Client: The target is a DUF2829 domain-containing protein from Bacilli.

Target sequence: MNFGQAIEQLKQGDKVARKGWNGKGMWLVLMPSLYLEEGKVNERTVKHIGRDTPLDCQPYIVMWTAEQKWQPGWLASQSDMLSEDWQVAGD

Starting minibinder: GLSLAEKRALAEEQFEKWLAEAVEAYSEQNGLSIEEVKKSPKYKRIRRNIRINVPIMAYNFIMPPDEQ

Here is the predicted structure of the unmutated complex.
């Protein structure tokens, strides 16, 4: 599937990966948007945004790396965006 | 601050919201009603995938990482 189709799969909660990442155990997943009103956010986050500020998180794509690391904020290359070897990754 | 029970309830509330959003996306993409999606085999997969995300979100923003 192309990159646009991969994005639609991500919106459905699926993991996606390129065929070219084959055997590396790498995949992407979408973390949906999050809104937490004042008083519902942990103290570490409050130290940064203030106690009176709600947490309003945009959605973001995470990469699970070949080293089994959770990497928030995956950056697509032009090659990734133009590739047609996207597929739903296994569990 | 919130109690552990309140934090868990908040995480479950967020799970339901995310599940509804993912179900809606699948419904629109495949021309199915919400009820048809919920009866399909895909629903169990969507629900499982969304539930995996909840502990990650809770750890980052709801649960205190330094709890003794």

Consultant: All structures and outcomes here come from computation, and none from laboratory measurement.

Client: What does L10F do to the starting binder?

Consultant: It is predicted to weaken binding. L10, in the binder's first helix, rests against target L36 and K40. The larger, stiffer phenylalanine may not fit there, but this design cannot be placed reliably on the target, so the explanation is tentative. The starting sequence remains the current lead.

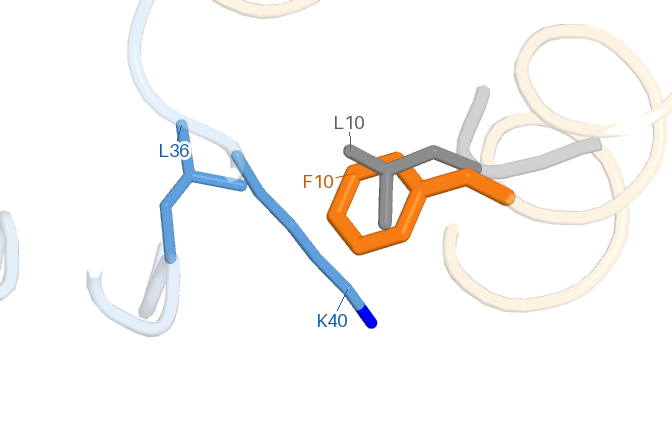
L10F beside target L36 and K40, with the old side chain gray, the new one orange and target residues blue. The close-ups each come from a single predicted structure, whose polar contacts are dashed; the text goes by what most predictions agree on, which may be fewer bonds.

Client: How about I46V, in the third helix?

Consultant: That gives a predicted gain and becomes the current lead. Isoleucine only grazes target Q12, whereas valine, one carbon smaller, settles against Q12 and G13. Binder K42 also gains hydrogen bonds to target Q9 and Q12, though binder N49 loses one to D14. Glycine has no side chain, so a compact residue facing G13 plausibly lets the helix sit closer.

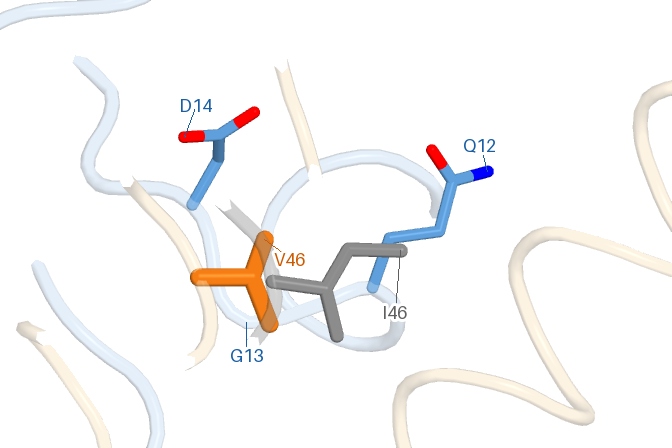
I46V with target Q12, G13 and D14.

Client: With V46 in place, what does F61V do?

Consultant: Predicted affinity falls, so F61 stays. Its ring, near the end of the third helix, lies against target L34 and L55 while its backbone hydrogen-bonds to N42. Valine keeps those partners and adds L36, but elsewhere binder L10 leaves target L36 and binder W18 leaves M31. The smaller side chain may change how the binder sits on this hydrophobic surface.

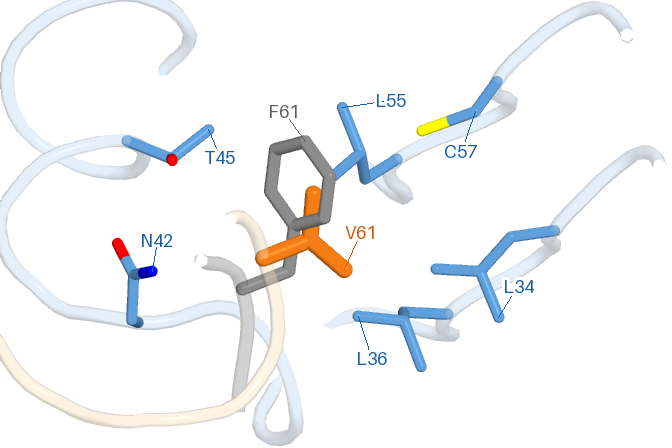
F61V among target L34, L36, N42, L55 and C57.

Client: And P64D, in the loop after that helix?

Consultant: The predicted gain is large, and the swap joins V46 in the current lead. Proline merely brushes target N42, while aspartate hydrogen-bonds to the backbone of E43. Binder P65 gives up its contact with target R44. Removing proline's ring probably frees the loop to adjust, and a short carboxylate is well suited to accepting a bond from a backbone NH at the start of a helix, where E43 sits.

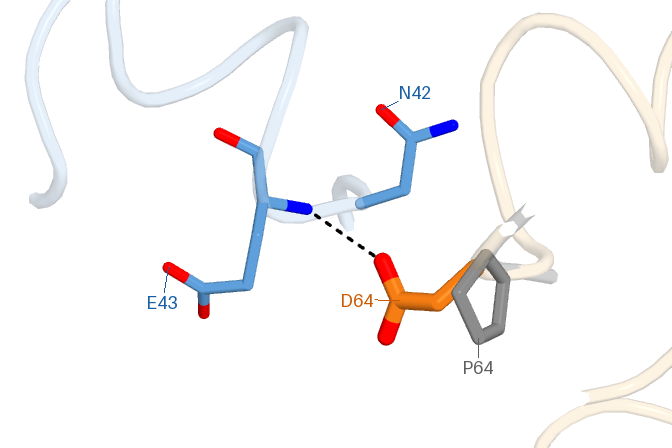
P64D next to target N42 and E43.

Client: What happens with K42H+R45S?

Consultant: The pair is predicted to weaken binding greatly and is dropped. In the binder's third helix, K42 and R45 both form salt bridges with target D14, and K42 hydrogen-bonds to Q9 and Q12. Histidine still bonds to D14 and the Q12 backbone but is mostly uncharged, and serine scarcely reaches target D91. Losing positive charge beside D14 is the likely cause, though this design cannot divide the blame between the swaps.

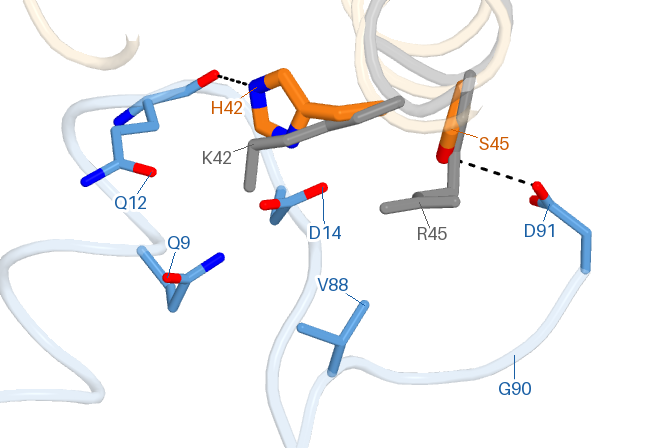
K42H+R45S with target Q9, Q12, D14 and D91.

Client: How does V46F fare?

Consultant: Predicted affinity falls sharply, so valine stays. Phenylalanine still meets target Q12 but loses valine's contact with G13. In the binder's first helix, W18, A22 and A25 come away from target M31, Q12 and K11, respectively. That pattern suggests the ring acts as a wedge where there is little room.

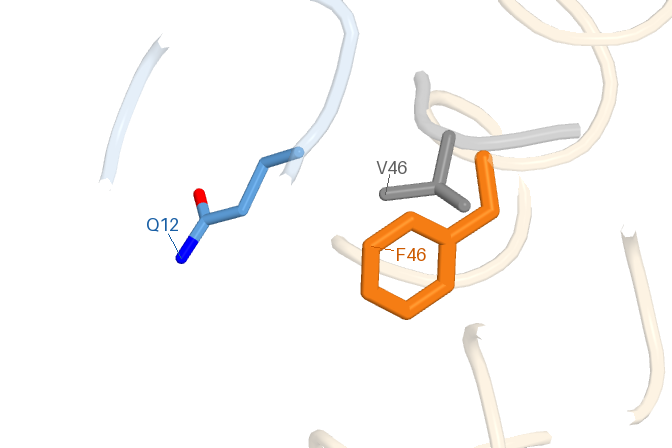
V46F near target Q12, with the old binder superimposed on the new pose.

Client: What about K42A alone?

Consultant: It brings a large predicted loss, and K42 is kept. Alanine makes no lasting contact with the target, so the salt bridge to D14 and the hydrogen bonds to Q9 and Q12 disappear. Binder R45 is still present, which implies that it cannot cover for the lysine's combination of reach, charge and hydrogen bonding.

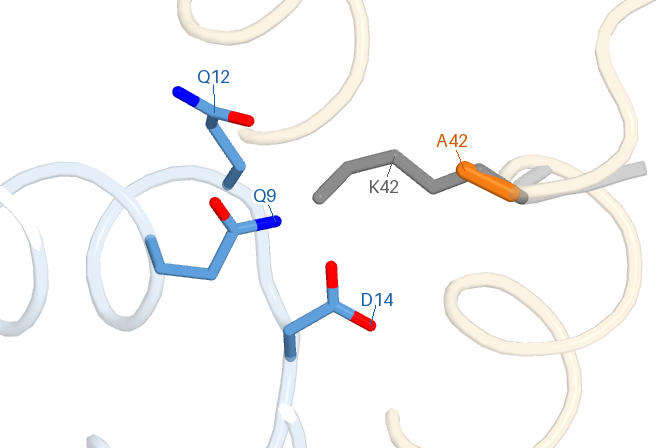
K42A facing target Q9, Q12 and D14.

Client: Back in the loop, what does D64R do?

Consultant: It is predicted to weaken binding, leaving the current lead as it is. Aspartate's hydrogen bond to the target E43 backbone goes, and arginine finds no stable partner. Its long side chain donates hydrogen bonds, which would be a poor match for a site that seems to want an acceptor.

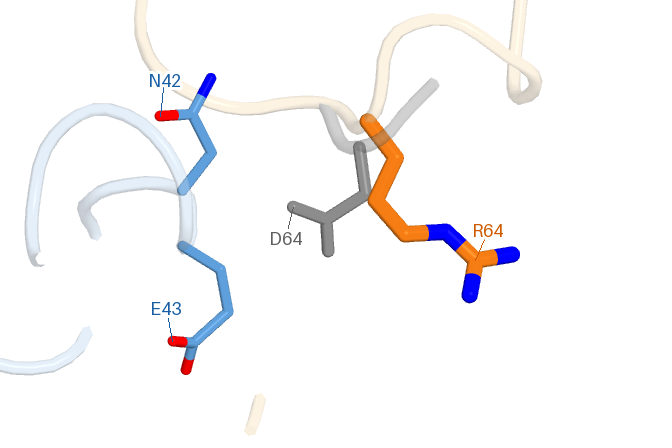
D64R alongside target N42 and E43.

Client: And D64Y?

Consultant: Here the predicted loss is large, so D64 stays. Tyrosine leans on target R44 but does not keep the bond to E43. The backbones of binder Y59 and M63 also lose hydrogen bonds to target R44 and N42, respectively. Making room for the ring may displace the neighboring backbone, which would explain why it costs more than arginine.

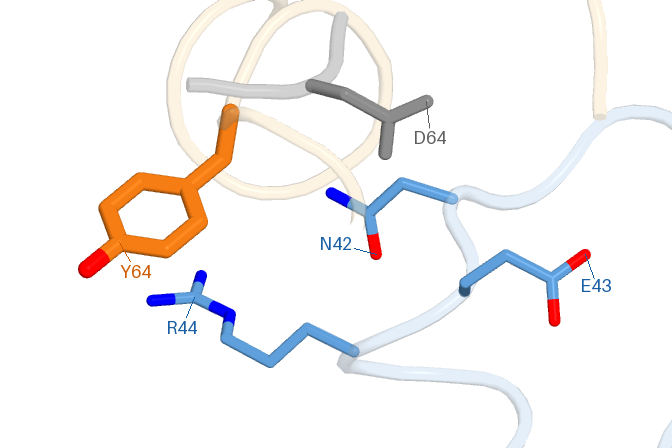
D64Y with target N42, E43 and R44.

Client: What comes of A22K, in the first helix?

Consultant: Predicted affinity falls, and alanine is retained. Lysine preserves alanine's contact with target Q12 and adds a hydrogen bond to the K11 backbone. Along the same helix, however, binder L10, W18 and A25 lose touch with target L36, M31 and K11. Despite some new contacts elsewhere, the long side chain seems to shift the helix at a cost the added bond does not repay.

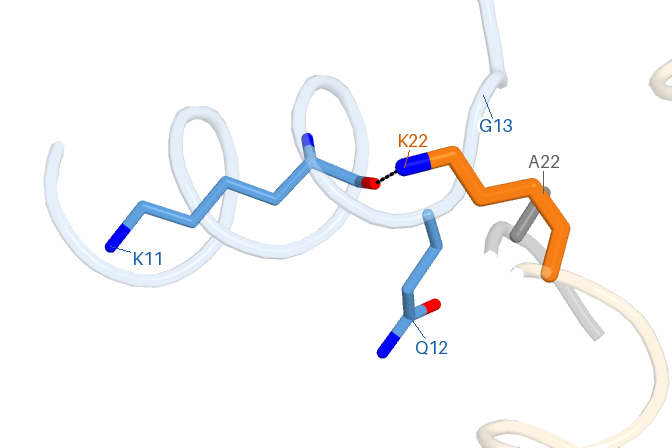
A22K beside target K11, Q12 and G13.

Client: How does Q29N+N53L compare?

Consultant: It is predicted to strengthen binding, and both swaps enter the current lead. In the third helix, N53 touches only target M31, whereas leucine reaches V29, M31 and W70, a hydrophobic patch that suits a nonpolar side chain. In the first helix, Q29 rests on target E8, and the shorter asparagine only skims E8 and Q12. Leucine offers the easier explanation, but with both swaps arriving together, neither can take the credit alone.

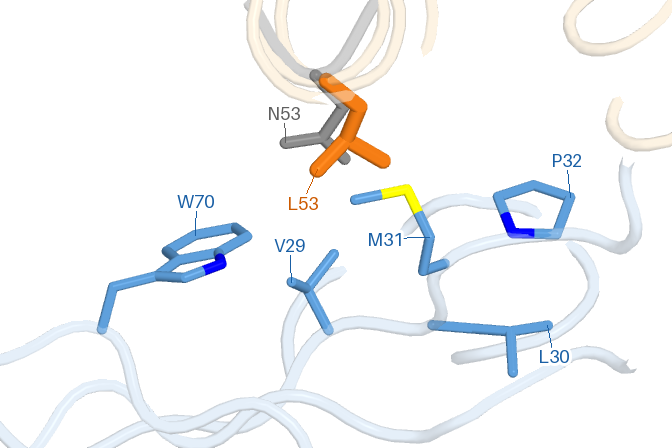
N53L with target V29, M31, P32 and W70.

Client: From there, what about I52A+F61V?

Consultant: Predicted affinity is essentially unchanged, and the current lead stands. Valine at 61 trades the ring's contacts with target L34 and C57 for L36, keeping L55 and the backbone bond to N42. Binder position 52, in the same helix, has no persistent target contact as either isoleucine or alanine. The contacts do not explain why this pair holds level when F61V earlier does not.

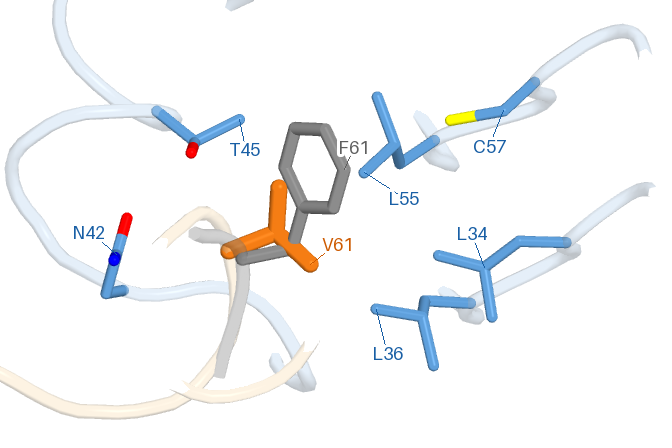
F61V, from I52A+F61V, with target L34, L36, N42, L55 and C57.

Client: What does L53I change?

Consultant: There is no clear predicted gain or loss, so leucine stays. Isoleucine, which branches closer to the backbone, holds on to target M31 but not V29 or W70, and binder W18 also slips off M31. Leucine's wider reach across the patch therefore appears dispensable, at least when a similar hydrophobic residue replaces it.

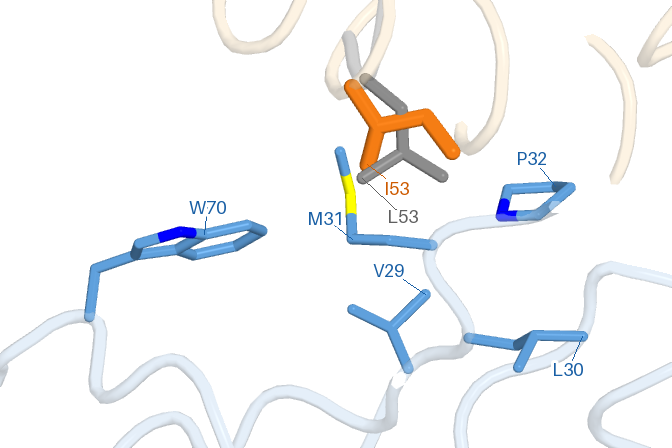
L53I near target V29, M31, P32 and W70.

Client: And F61V by itself on the current lead?

Consultant: The result is a predicted loss, and F61 remains. Valine again exchanges target L34 and C57 for L36, while L55 and the backbone-to-backbone bond with N42 persist. Since that bond survives, the cost probably lies in the side chain, which covers less hydrophobic surface than the ring.

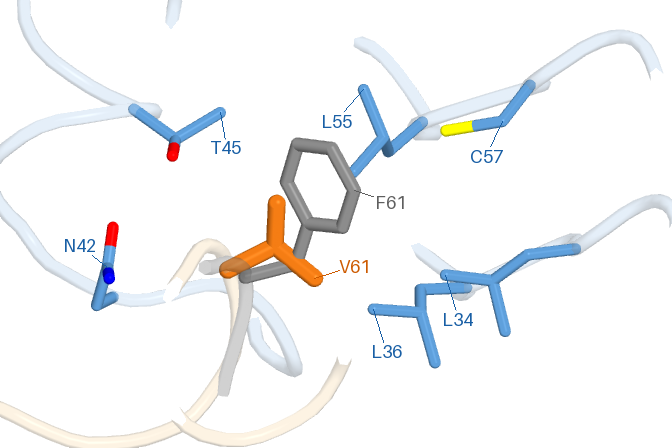
F61V alone, surrounded by target L34, L36, N42, L55 and C57.

Client: How about I50L+F61V?

Consultant: This design is predicted to weaken binding, and neither swap is kept. I50, in the third helix, has no regular target partner, and leucine there only grazes P32. Valine at 61 again lacks the ring's hold on target L34 and C57, and binder W18 loses L34 too. The outcome resembles F61V alone, with no sign that L50 compensates.

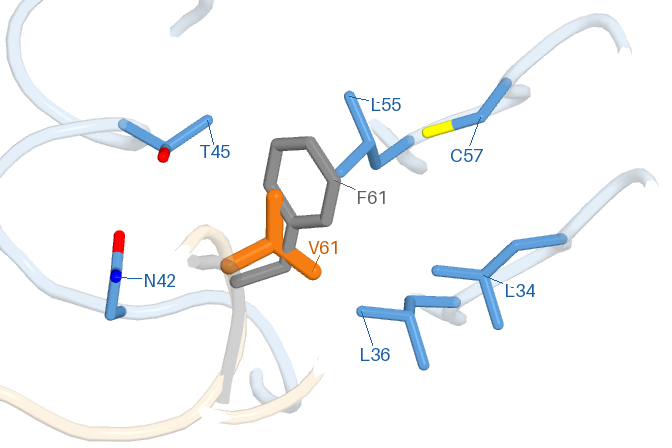
F61V, from I50L+F61V, beside target L34, L36, N42, L55 and C57.

Client: What is the effect of L53P?

Consultant: Predicted affinity falls steeply, so L53 stays. Proline touches target M31 and misses V29 and W70, but so does isoleucine, at no evident cost. The likelier problem is the backbone, since proline lacks the NH that a helix needs for its internal hydrogen bonds. Consistent with a distorted helix, binder V46 leaves target G13 and binder K42 no longer lies against Q12.

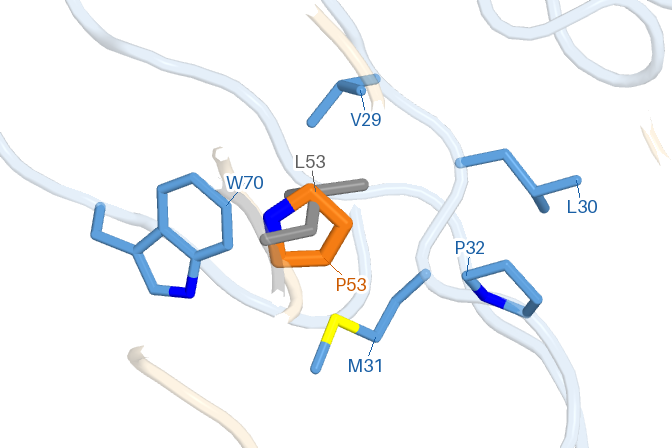
L53P facing target V29, M31, P32 and W70.

Client: And V46A?

Consultant: Predicted binding stays about level, and the current lead keeps valine. Alanine gives up the contact with target Q12 but still meets G13. Both isoleucine and phenylalanine miss G13 and fare worse than valine, so being small enough to fit there seems to matter most.

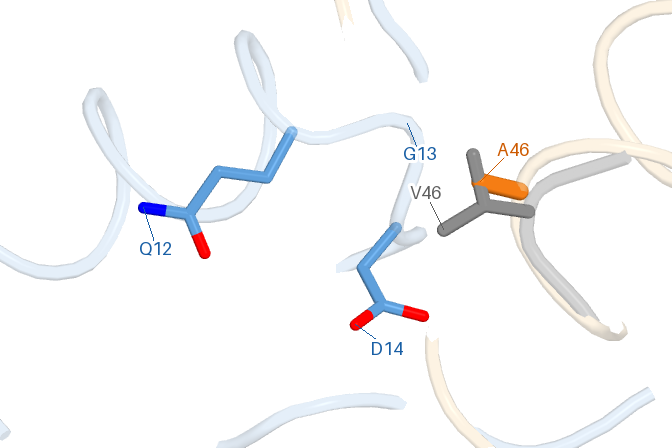
V46A next to target Q12, G13 and D14.

Client: What does K17R+F61V do?

Consultant: It produces a large predicted loss and is set aside. K17, in the first helix, makes no sustained target contact, while arginine hydrogen-bonds to the backbone of target S33. Valine at 61 again loses target L34 and C57. Binder M57 picks up target M31 and C57, but binder D64 loses its bond to E43. That change in the loop may be why the pair costs more than F61V alone, though the effect of K17R by itself is unknown.

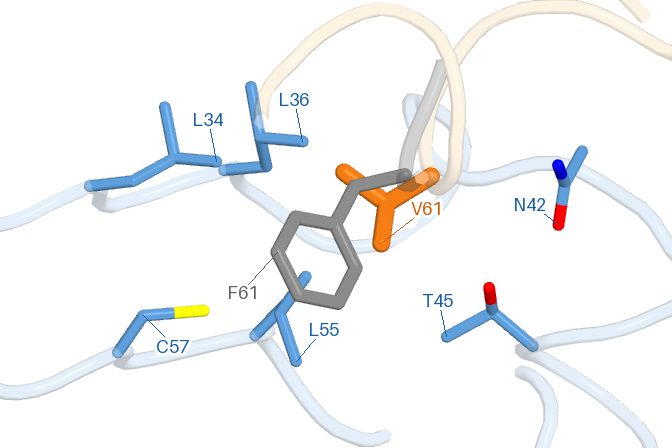
F61V, from K17R+F61V, among target L34, L36, N42, L55 and C57.

Client: Which design is best overall?

Consultant: The one carrying Q29N+I46V+N53L+P64D, with a large predicted gain over the start and a confidently modelled interface.

Its sequence: GLSLAEKRALAEEQFEKWLAEAVEAYSENNGLSIEEVKKSPKYKRVRRNIRILVPIMAYNFIMDPDEQ

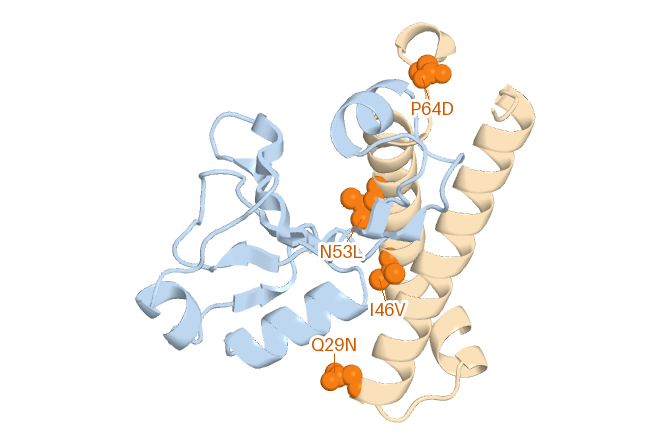
The whole final complex, with the target pale blue, the binder pale orange and side chains that differ from the start as orange spheres.

Client: So what does this target want from a binder?

Consultant: The predictions favor a hydrophobic face with a polar anchor at each end. At one end, binder position 42 needs a long, positive side chain to engage target Q9, Q12 and D14, with binder R45 sharing D14. At the other, aspartate is the favored residue at binder position 64, bonding to the target E43 backbone while the nearby binder backbone bonds to N42 and R44.

Between them, the predictions favor valine or alanine at 46 against target G13, leucine or isoleucine at 53 over M31, and phenylalanine at 61 across L34, L55 and C57. In the binder's first helix, they favor keeping L10 and a small A22, with W18 lying over target M31, P32 and L34.

They argue against bulk at 10, 22 or 46, removing the charge at 42, proline at 53, arginine or tyrosine at 64 and, in most settings, valine at 61. A new hydrogen bond can accompany a predicted loss when existing contacts give way, so each swap is best judged across the whole interface.